The target is a putative endonuclease from Cytophagales, and the binder is a 118-residue nanobody.

Target sequence: MLVGLFEMTSNGNFSFLSSRLEGEIVSLFIRLFSIFKPVKQHNYFVYITTNPNKTTLYVGLTNDLPTRLDQHFENRGKFKTYAGRYFCFNLIYWERHQYIDHAIEREKEIKKWRREKKEALINAMNPEWNFLNEKVRD

Starting nanobody: EVKLVESGGGLVQPGGSLRLSCAASGFTFSLYDMGWYRQTPGKQRDLVADISSFGSTYYGDSVKGRFTISRDNTKNTVYLQMNSLKPEDTAVYYCAARSIQSPDYDYWGQGTQVTVSS

Co-folded model of the target and the binder:
């Protein structure tokens, strides 16, 4: 039995345990958690991952980017999630938001963009499309 | 070289208005969050308002409804429209910039004085 879609870390962050969870449900849960948590939640990340051949893009939102990337990697090749099904575990773009409402709005906006617009955003920050996974673990 | 240059400060009567500007150079403006902070002698800098790289805004409680932050990415400029000014708004106002990937404001202007007094 899958108990709980998220857990709160000792420092008040949350992490994605395991799930068939969709992006919409993740955004709603983060939003609900912010209502019930202490006011110290200050790091919300909107990010883009890709498969090794850089042909498929995944847009996500988390408050713990290193942990979320590990979950994507652990789910590689699993058909239950979009990132796992399409092997989207290589980070190529991320941005930080101070406020959860801004992060949710931004993620929803980016998800609606055509690929060319997503590529323009990536190119502005990461023109060589380097995989950034190790940089965010610092 | 990163530069942030504030302007528009001055002396104004209570109830008056001022518009601050901060001209930015030395970085890709559209990839930075911008903010206005203020400081009175002997106190820490307080957040007045900030605006994300994509236009979303946040205001400190004491200025909400009276101040409006905005940005013009074509002019690399952030603005603070201050209406209904009160004596407690007297401070040095600083422009600040933060990369959209950084938790901290790394770049600061020299400040511009705003004085609200009869």
């Amino acid at each position: 039995m899958l108990v709980g879609l998220f857990e709160m870390t000792s420092n008040g962050n949350f992490s994605f345990l395991s799930s068939r969870l969709e992006g919409e449900i993740v955004s709603l849960f983060i939003r609900l958690f912010s209502i019930f948590k202490p006011v110290k939640q200050h790091n919300y990340f909107v990010y883009i991952t890709t498969n090794p051949n850089k042909t498929t893009l995944y847009v996500g939102l988390t408050n713990d980017l290193p942990t979320r990337l590990d979950q994507h990697f652990e789910n590689r090749g699993k058909f239950k999630t979009y990132a796992g099904r399409y092997f989207c575990f290589n980070l190529i773009y991320w941005e930080r938001h101070q406020y959860i409402d801004h992060a949710i709005e931004r993620e929803k906006e980016i998800k609606k963009w055509r690929r060319e617009k997503k590529e323009a955003l990536i190119n502005a920050m990461n023109p060589e499309w380097n995989f950034l996974n190790e940089k965010v673990r610092d | 070289e990163v530069k942030l240059v504030e302007s528009g400060g001055g002396l104004v009567q209570p109830g008056g208005s001022l518009r601050l500007s901060c001209a930015a150079s030395g970085f890709t403006f559209s990839l930075y969050d911008m903010g206005w902070y203020r400081q009175t002698p002997g106190k820490q800098r307080d957040l007045v308002a900030d605006i994300s790289s994509f236009g979303s805004t946040y205001y400190g409680d004491s200025v909400k409804g009276r101040f409006t932050i905005s940005r013009d990415n074509t002019k690399n400029t952030v603005y603070l429209q201050m209406n209904s000014l009160k004596p407690e708004d007297t401070a040095v106002y600083y422009c600040a910039a933060r990369s959209i990937q950084s938790p901290d404001y790394d770049y600061w202007g020299q400040g511009t004085q705003v004085t609200v007094s009869s």

The site spans a target strand from Tyr93 to His97, loop residues including Asn43 and Tyr99, a helical face from His102 to Glu109, and a helical patch at Ala124 and Met125. Numbering is sequential along each chain and follows no antibody scheme. All structures and binding effects here are computed estimates, plausible but unmeasured. Each step modifies the parent, meaning the best design so far.

Step 1 is P103Y in CDR3, and the predicted change in binding is a decrease. The binder's Pro103 rests against target Arg96. Tyrosine keeps that contact and also reaches target Asn43 and Phe45, so the contacts do not explain the loss. Proline's constraint on the loop backbone may be worth more than the added surface.

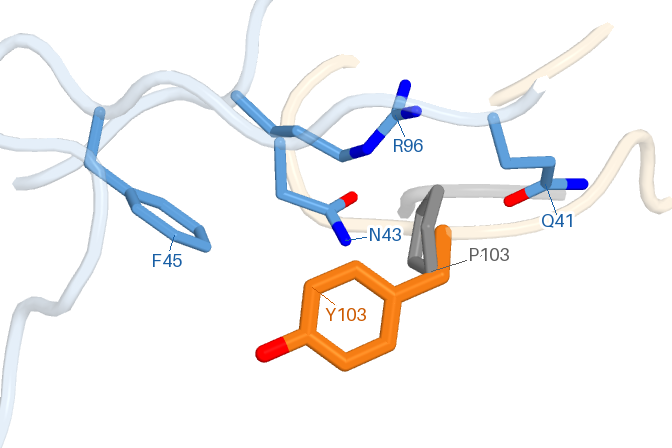
P103Y with the old binder laid onto the new pose, showing the old side chain in gray, the new one in orange, and target Gln41, Asn43, Phe45 and Arg96 in blue. Here and below, any dashes link polar atoms that lie close in one sampled model; a bond that most other predictions lack is treated as absent in the text.

Step 2 is P103R, which one would expect to bind more weakly than the parent. The new arginine still lies against target Arg96, bringing two positive charges together, and repulsion is a plausible cost. Pro103 stays.

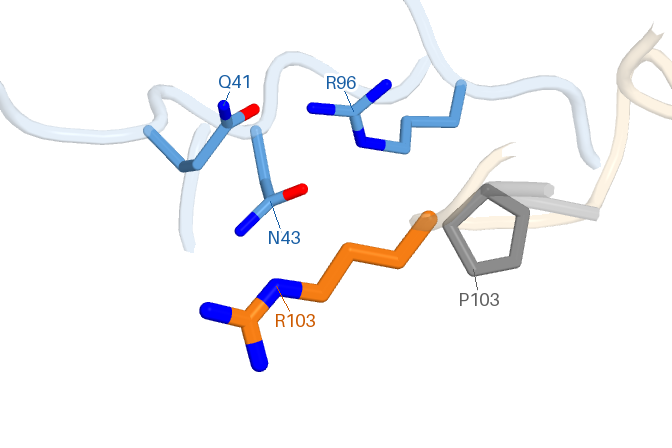
P103R beside target Gln41, Asn43 and Arg96.

In step 3, with I100H in place in CDR3, predicted binding falls. Ile100 makes a backbone-to-backbone hydrogen bond with target Arg96 and touches target Glu95 and Met125. Histidine preserves the bond and the Glu95 contact, but both it and the binder's Leu31 lose Met125. A polar ring probably suits the methionine less well than an aliphatic side chain does.

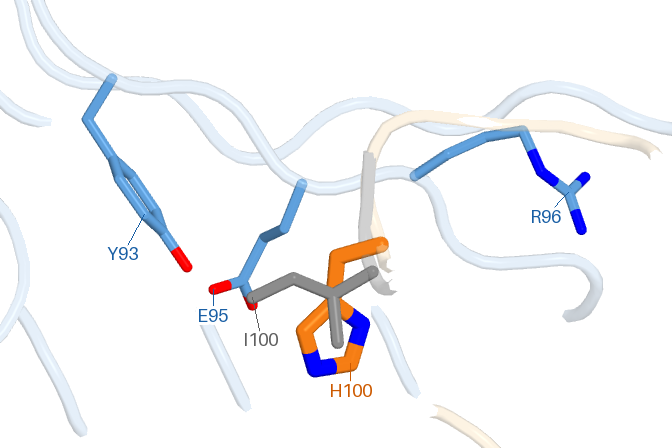
I100H with target Tyr93, Glu95 and Arg96, the old binder laid onto the new pose.

Step 4 is Q101N, which, if tested, is predicted to come out far behind the parent. Gln101 in CDR3 hydrogen-bonds to the backbone of target Trp94 and sits against both that residue and Met125. The variant cannot be placed reliably on the target. Asparagine carries the same amide on a shorter chain, which suggests that reach matters here.

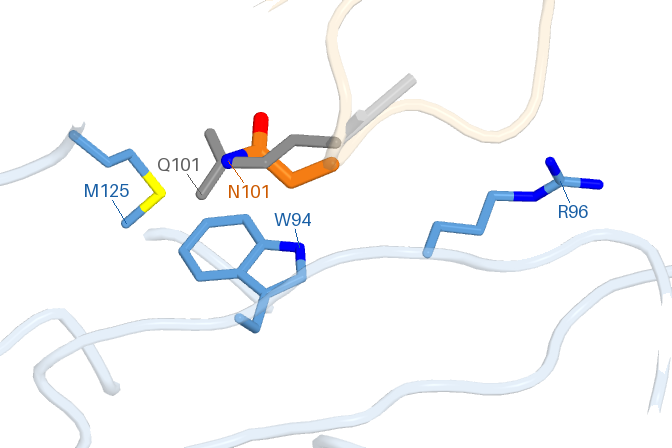
Q101N near target Trp94, Arg96 and Met125.

Introduced into CDR1 in step 5, L31I is a setback for modelled binding. Leu31 covers target Ala124 and Met125, whereas isoleucine touches only Met125. Both are hydrophobic, so the likely difference is shape, with isoleucine branching closer to the backbone.

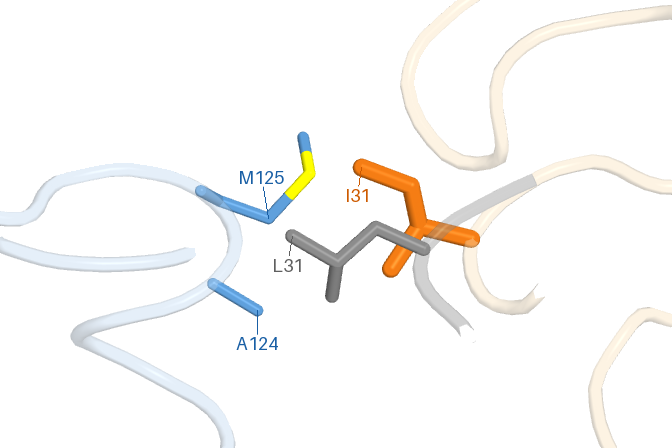
L31I beside target Ala124 and Met125.

In step 6, the binder with F54D and S56T is predicted to underperform the parent by a wide margin. In CDR2, Phe54 lies against target His97, His102 and Arg106, and Ser56 touches His102. No dependable bound arrangement emerges for the variant. Trading an aromatic ring for a small carboxylate could be costly, but neither substitution is tried alone.

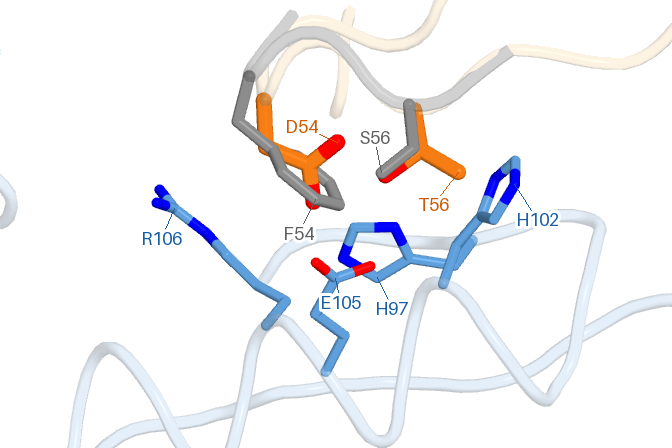
F54D and S56T laid onto the earlier pose, with target His97, His102, Glu105 and Arg106.

Step 7 is S56Y, and the computed change in binding is an increase. Where serine touches only target His102, tyrosine also meets His97, Glu105 and Arg106, and hydrogen-bonds to Glu109 and the Arg106 backbone. The ring appears to span the helical face and bring its hydroxyl within reach of polar partners. The S56Y design becomes the parent.

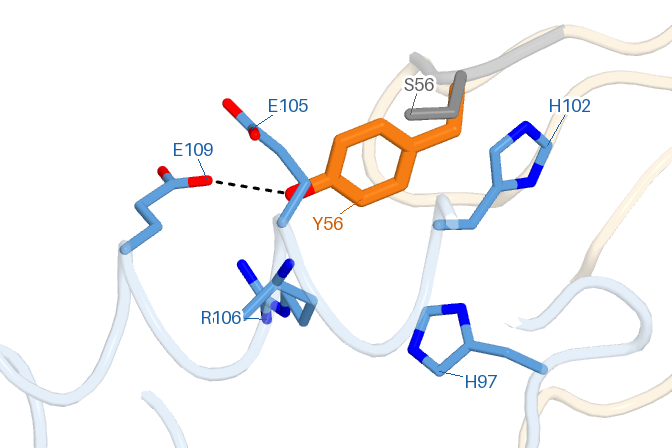
S56Y among target His97, His102, Glu105, Arg106 and Glu109.

Step 8 combines Q101V and P103E, and one would expect much weaker binding than the parent's. The variant has no trustworthy pose. Valine cannot supply glutamine's side-chain hydrogen bond to target Trp94, and any attraction between glutamate and target Arg96 seems insufficient to rescue the design. Each substitution's share of the loss is unknown.

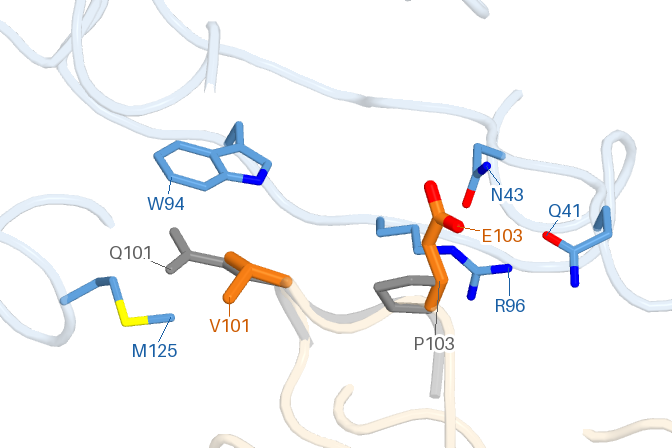
Q101V and P103E laid onto the earlier pose, with target Gln41, Asn43, Trp94, Arg96 and Met125.

In step 9, with L31F and T57L in place, predicted binding stays about level. In this parent Leu31 touches only target Met125, as does the new phenylalanine. Position 57 in CDR2 keeps its hydrogen bond to target His102, which runs through the binder's backbone. The pose shifts: binder Tyr37 meets target Val39 and binder Arg98 hydrogen-bonds to target Gln41, while Pro103 leaves target Arg96. These changes may offset one another, and neither substitution is kept.

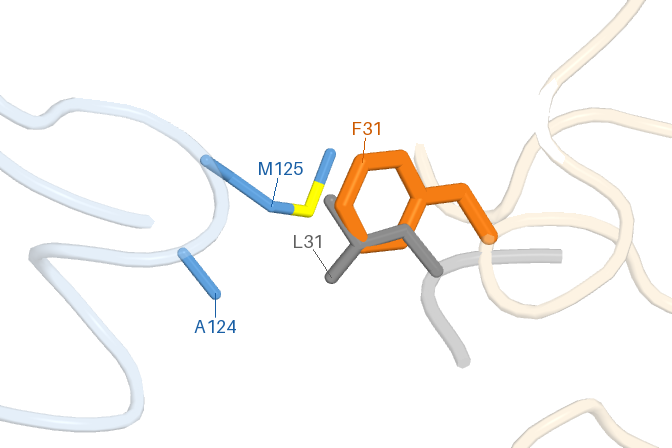
L31F with target Ala124 and Met125.

Step 10 pairs D33F with R98G and, if tested, is expected to finish far behind the parent. Asp33 in CDR1 only grazes target Arg96, and phenylalanine does no more. Glycine removes the positive charge that the binder's Arg98 holds near Arg96, but makes no lasting contact itself, and Pro103 loses its contact with Arg96. A more flexible CDR3 may outweigh any relief from repulsion, although D33F could also be responsible.

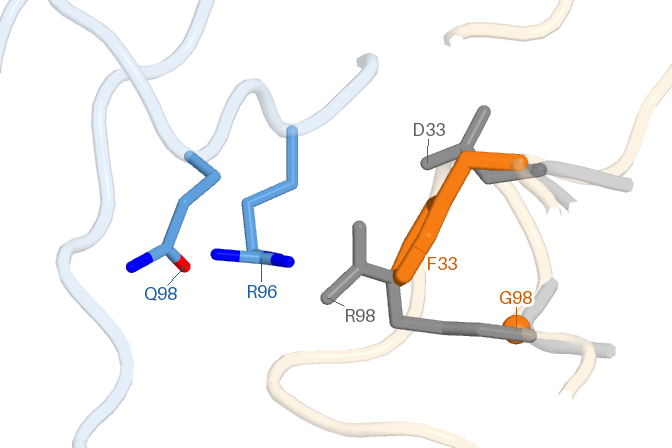
R98G and D33F near target Arg96 and Gln98.

Introduced in step 11, Q101D is a large setback for predicted binding. Again no reliable complex is modelled. Aspartate is shorter than glutamine and, when charged, cannot donate a side-chain hydrogen bond, so it is probably a poor partner for the backbone of target Trp94.

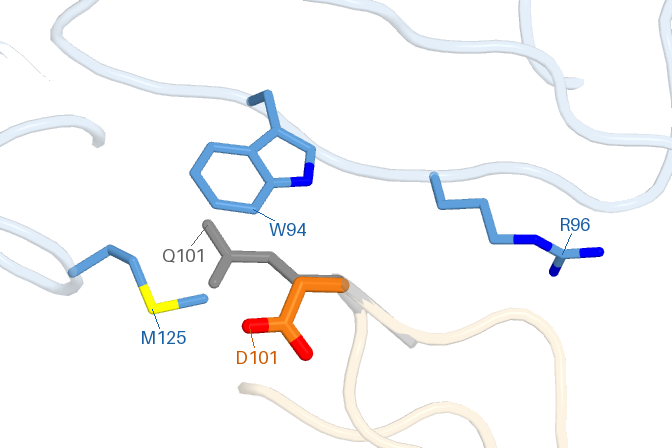
Q101D laid onto the earlier pose, with target Trp94, Arg96 and Met125.

In step 12, the binder with Y56F and I100T is computed to underperform the parent. Phe56 retains the ring's packing but, lacking a hydroxyl, loses the hydrogen bonds to target Arg106 and Glu109. Thr100 keeps the backbone bond to target Arg96 but gives up Glu95 and Met125. Either loss could explain the result.

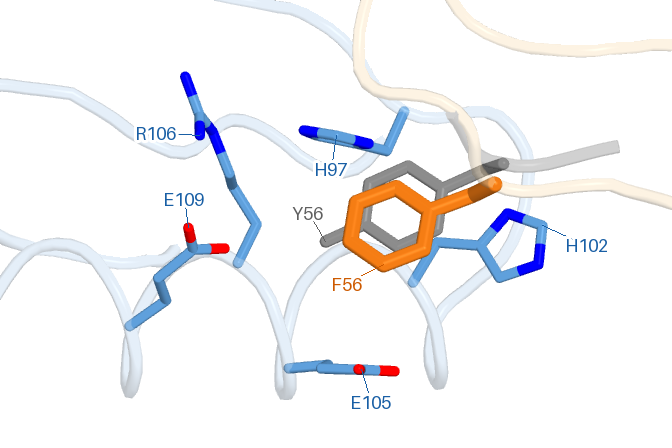
Y56F among target His97, His102, Glu105, Arg106 and Glu109.

Step 13 is S52T with S99H, and the predicted change in binding is an increase. Neither serine touches the target consistently. Thr52 in CDR2 now brushes target His97 and His102, and His99 in CDR3 just reaches target Met125. Such light contacts explain little, though the larger side chains may fill gaps or steady their loops. Both enter the parent, with the credit unresolved.

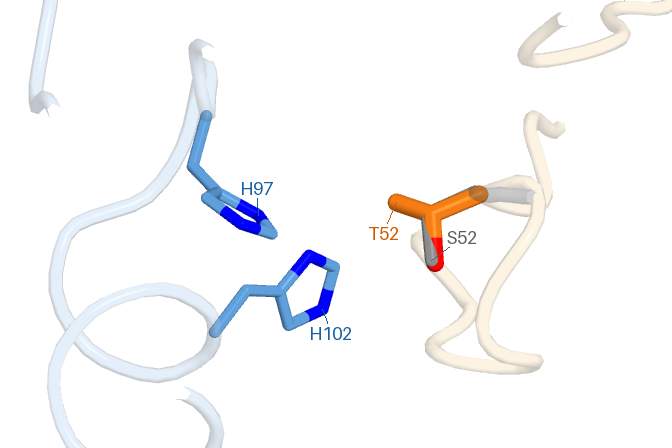
S52T beside target His97 and His102.

Step 14 is F54Y, which one would expect to bind less tightly than the new parent. Phe54 here sits against target Glu95, His97 and Arg106. Tyrosine gains a hydrogen bond to Glu95 but loses His97, and the binder's Tyr56 loses its bond to the Arg106 backbone. Accommodating the hydroxyl seems to disturb the neighbouring contacts.

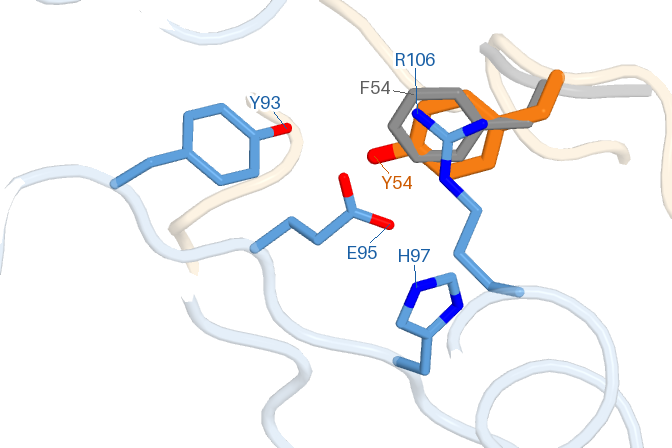
F54Y with target Tyr93, Glu95, His97 and Arg106.

In step 15, with Y58E in place in CDR2, modelled binding falls. Tyr58 leans on target Tyr99, and glutamate keeps that contact while adding target His102. However, the binder's Asp50 loses both its hydrogen bond and its packing with Tyr99, perhaps because another negative charge nearby displaces it.

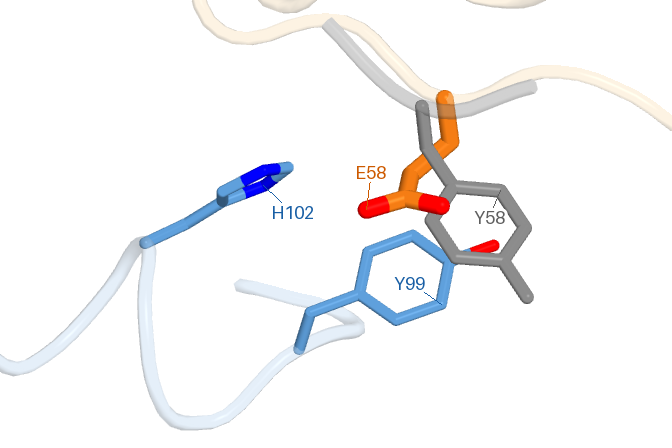
Y58E beside target Tyr99 and His102.

Introduced alone in step 16, L31F is an improvement for predicted binding. Leucine touches only target Met125, while the broader ring covers Ala124 too, a likely good match for this nonpolar patch. Step 9 includes T57L and lacks S52T and S99H, and either difference could explain its level result. Phe31 joins the parent.

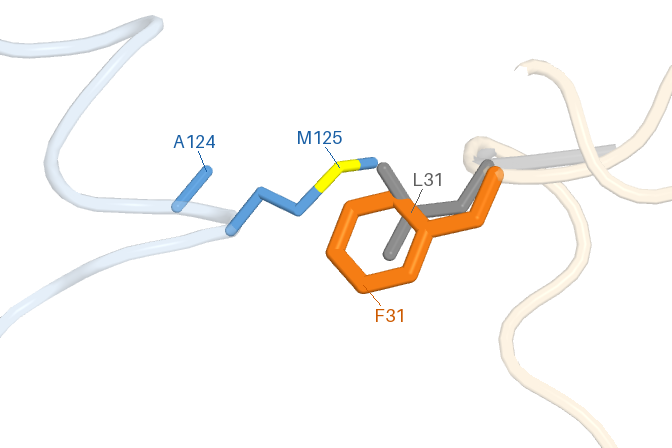
L31F against target Ala124 and Met125.

In step 17, the binder with P103Q is predicted to roughly match the parent. Glutamine keeps the contact with target Arg96, adds Gln41 and hydrogen-bonds to Asn43. These gains may only repay the loss of proline's rigidity, and Pro103 is retained.

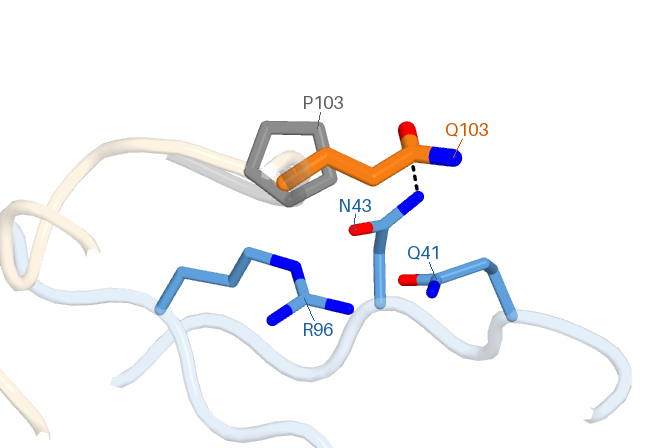
P103Q with target Gln41, Asn43 and Arg96, the old binder laid onto the new pose.

The best design overall carries L31F, S52T, S56Y and S99H. It is predicted to bind far better than the starting nanobody, and its interface is modelled with confidence.

Final nanobody: EVKLVESGGGLVQPGGSLRLSCAASGFTFSFYDMGWYRQTPGKQRDLVADITSFGYTYYGDSVKGRFTISRDNTKNTVYLQMNSLKPEDTAVYYCAARHIQSPDYDYWGQGTQVTVSS

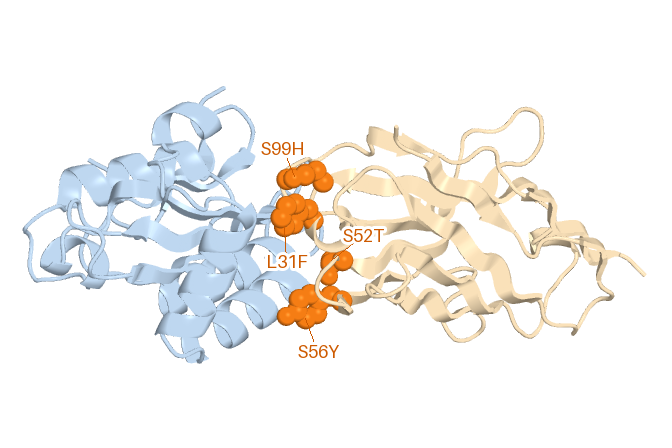
The final complex, with the target in pale blue, the binder in pale orange and the side chains that differ from the start as orange spheres.

Against this target, the predictions favor a CDR3 that hydrogen-bonds to the strand backbone while packing against Met125. Binder position 101 appears to need glutamine's long, neutral side chain, since every variant replacing it loses a reliable pose. Position 100 does best as the aliphatic isoleucine, and position 103 as proline or glutamine. In CDR2, the predictions favor tyrosine at 56, with its ring on the target helix and hydrogen bonds to Arg106 and Glu109, alongside a plain phenyl ring at 54. Binder Asp50 and Tyr58 together hold target Tyr99. Phenylalanine at 31 suits the target's Ala124 and Met125 patch, at least with the jointly favored Thr52 and His99 present.

The predictions argue against shorter side chains at binder position 101, histidine at 100, isoleucine at 31, tyrosine at 54, glutamate at 58, and arginine or tyrosine at 103. They also disfavor D33F with R98G, even though that pair removes a like-charge encounter. An added contact or hydrogen bond seems to help only when the surrounding interface survives it.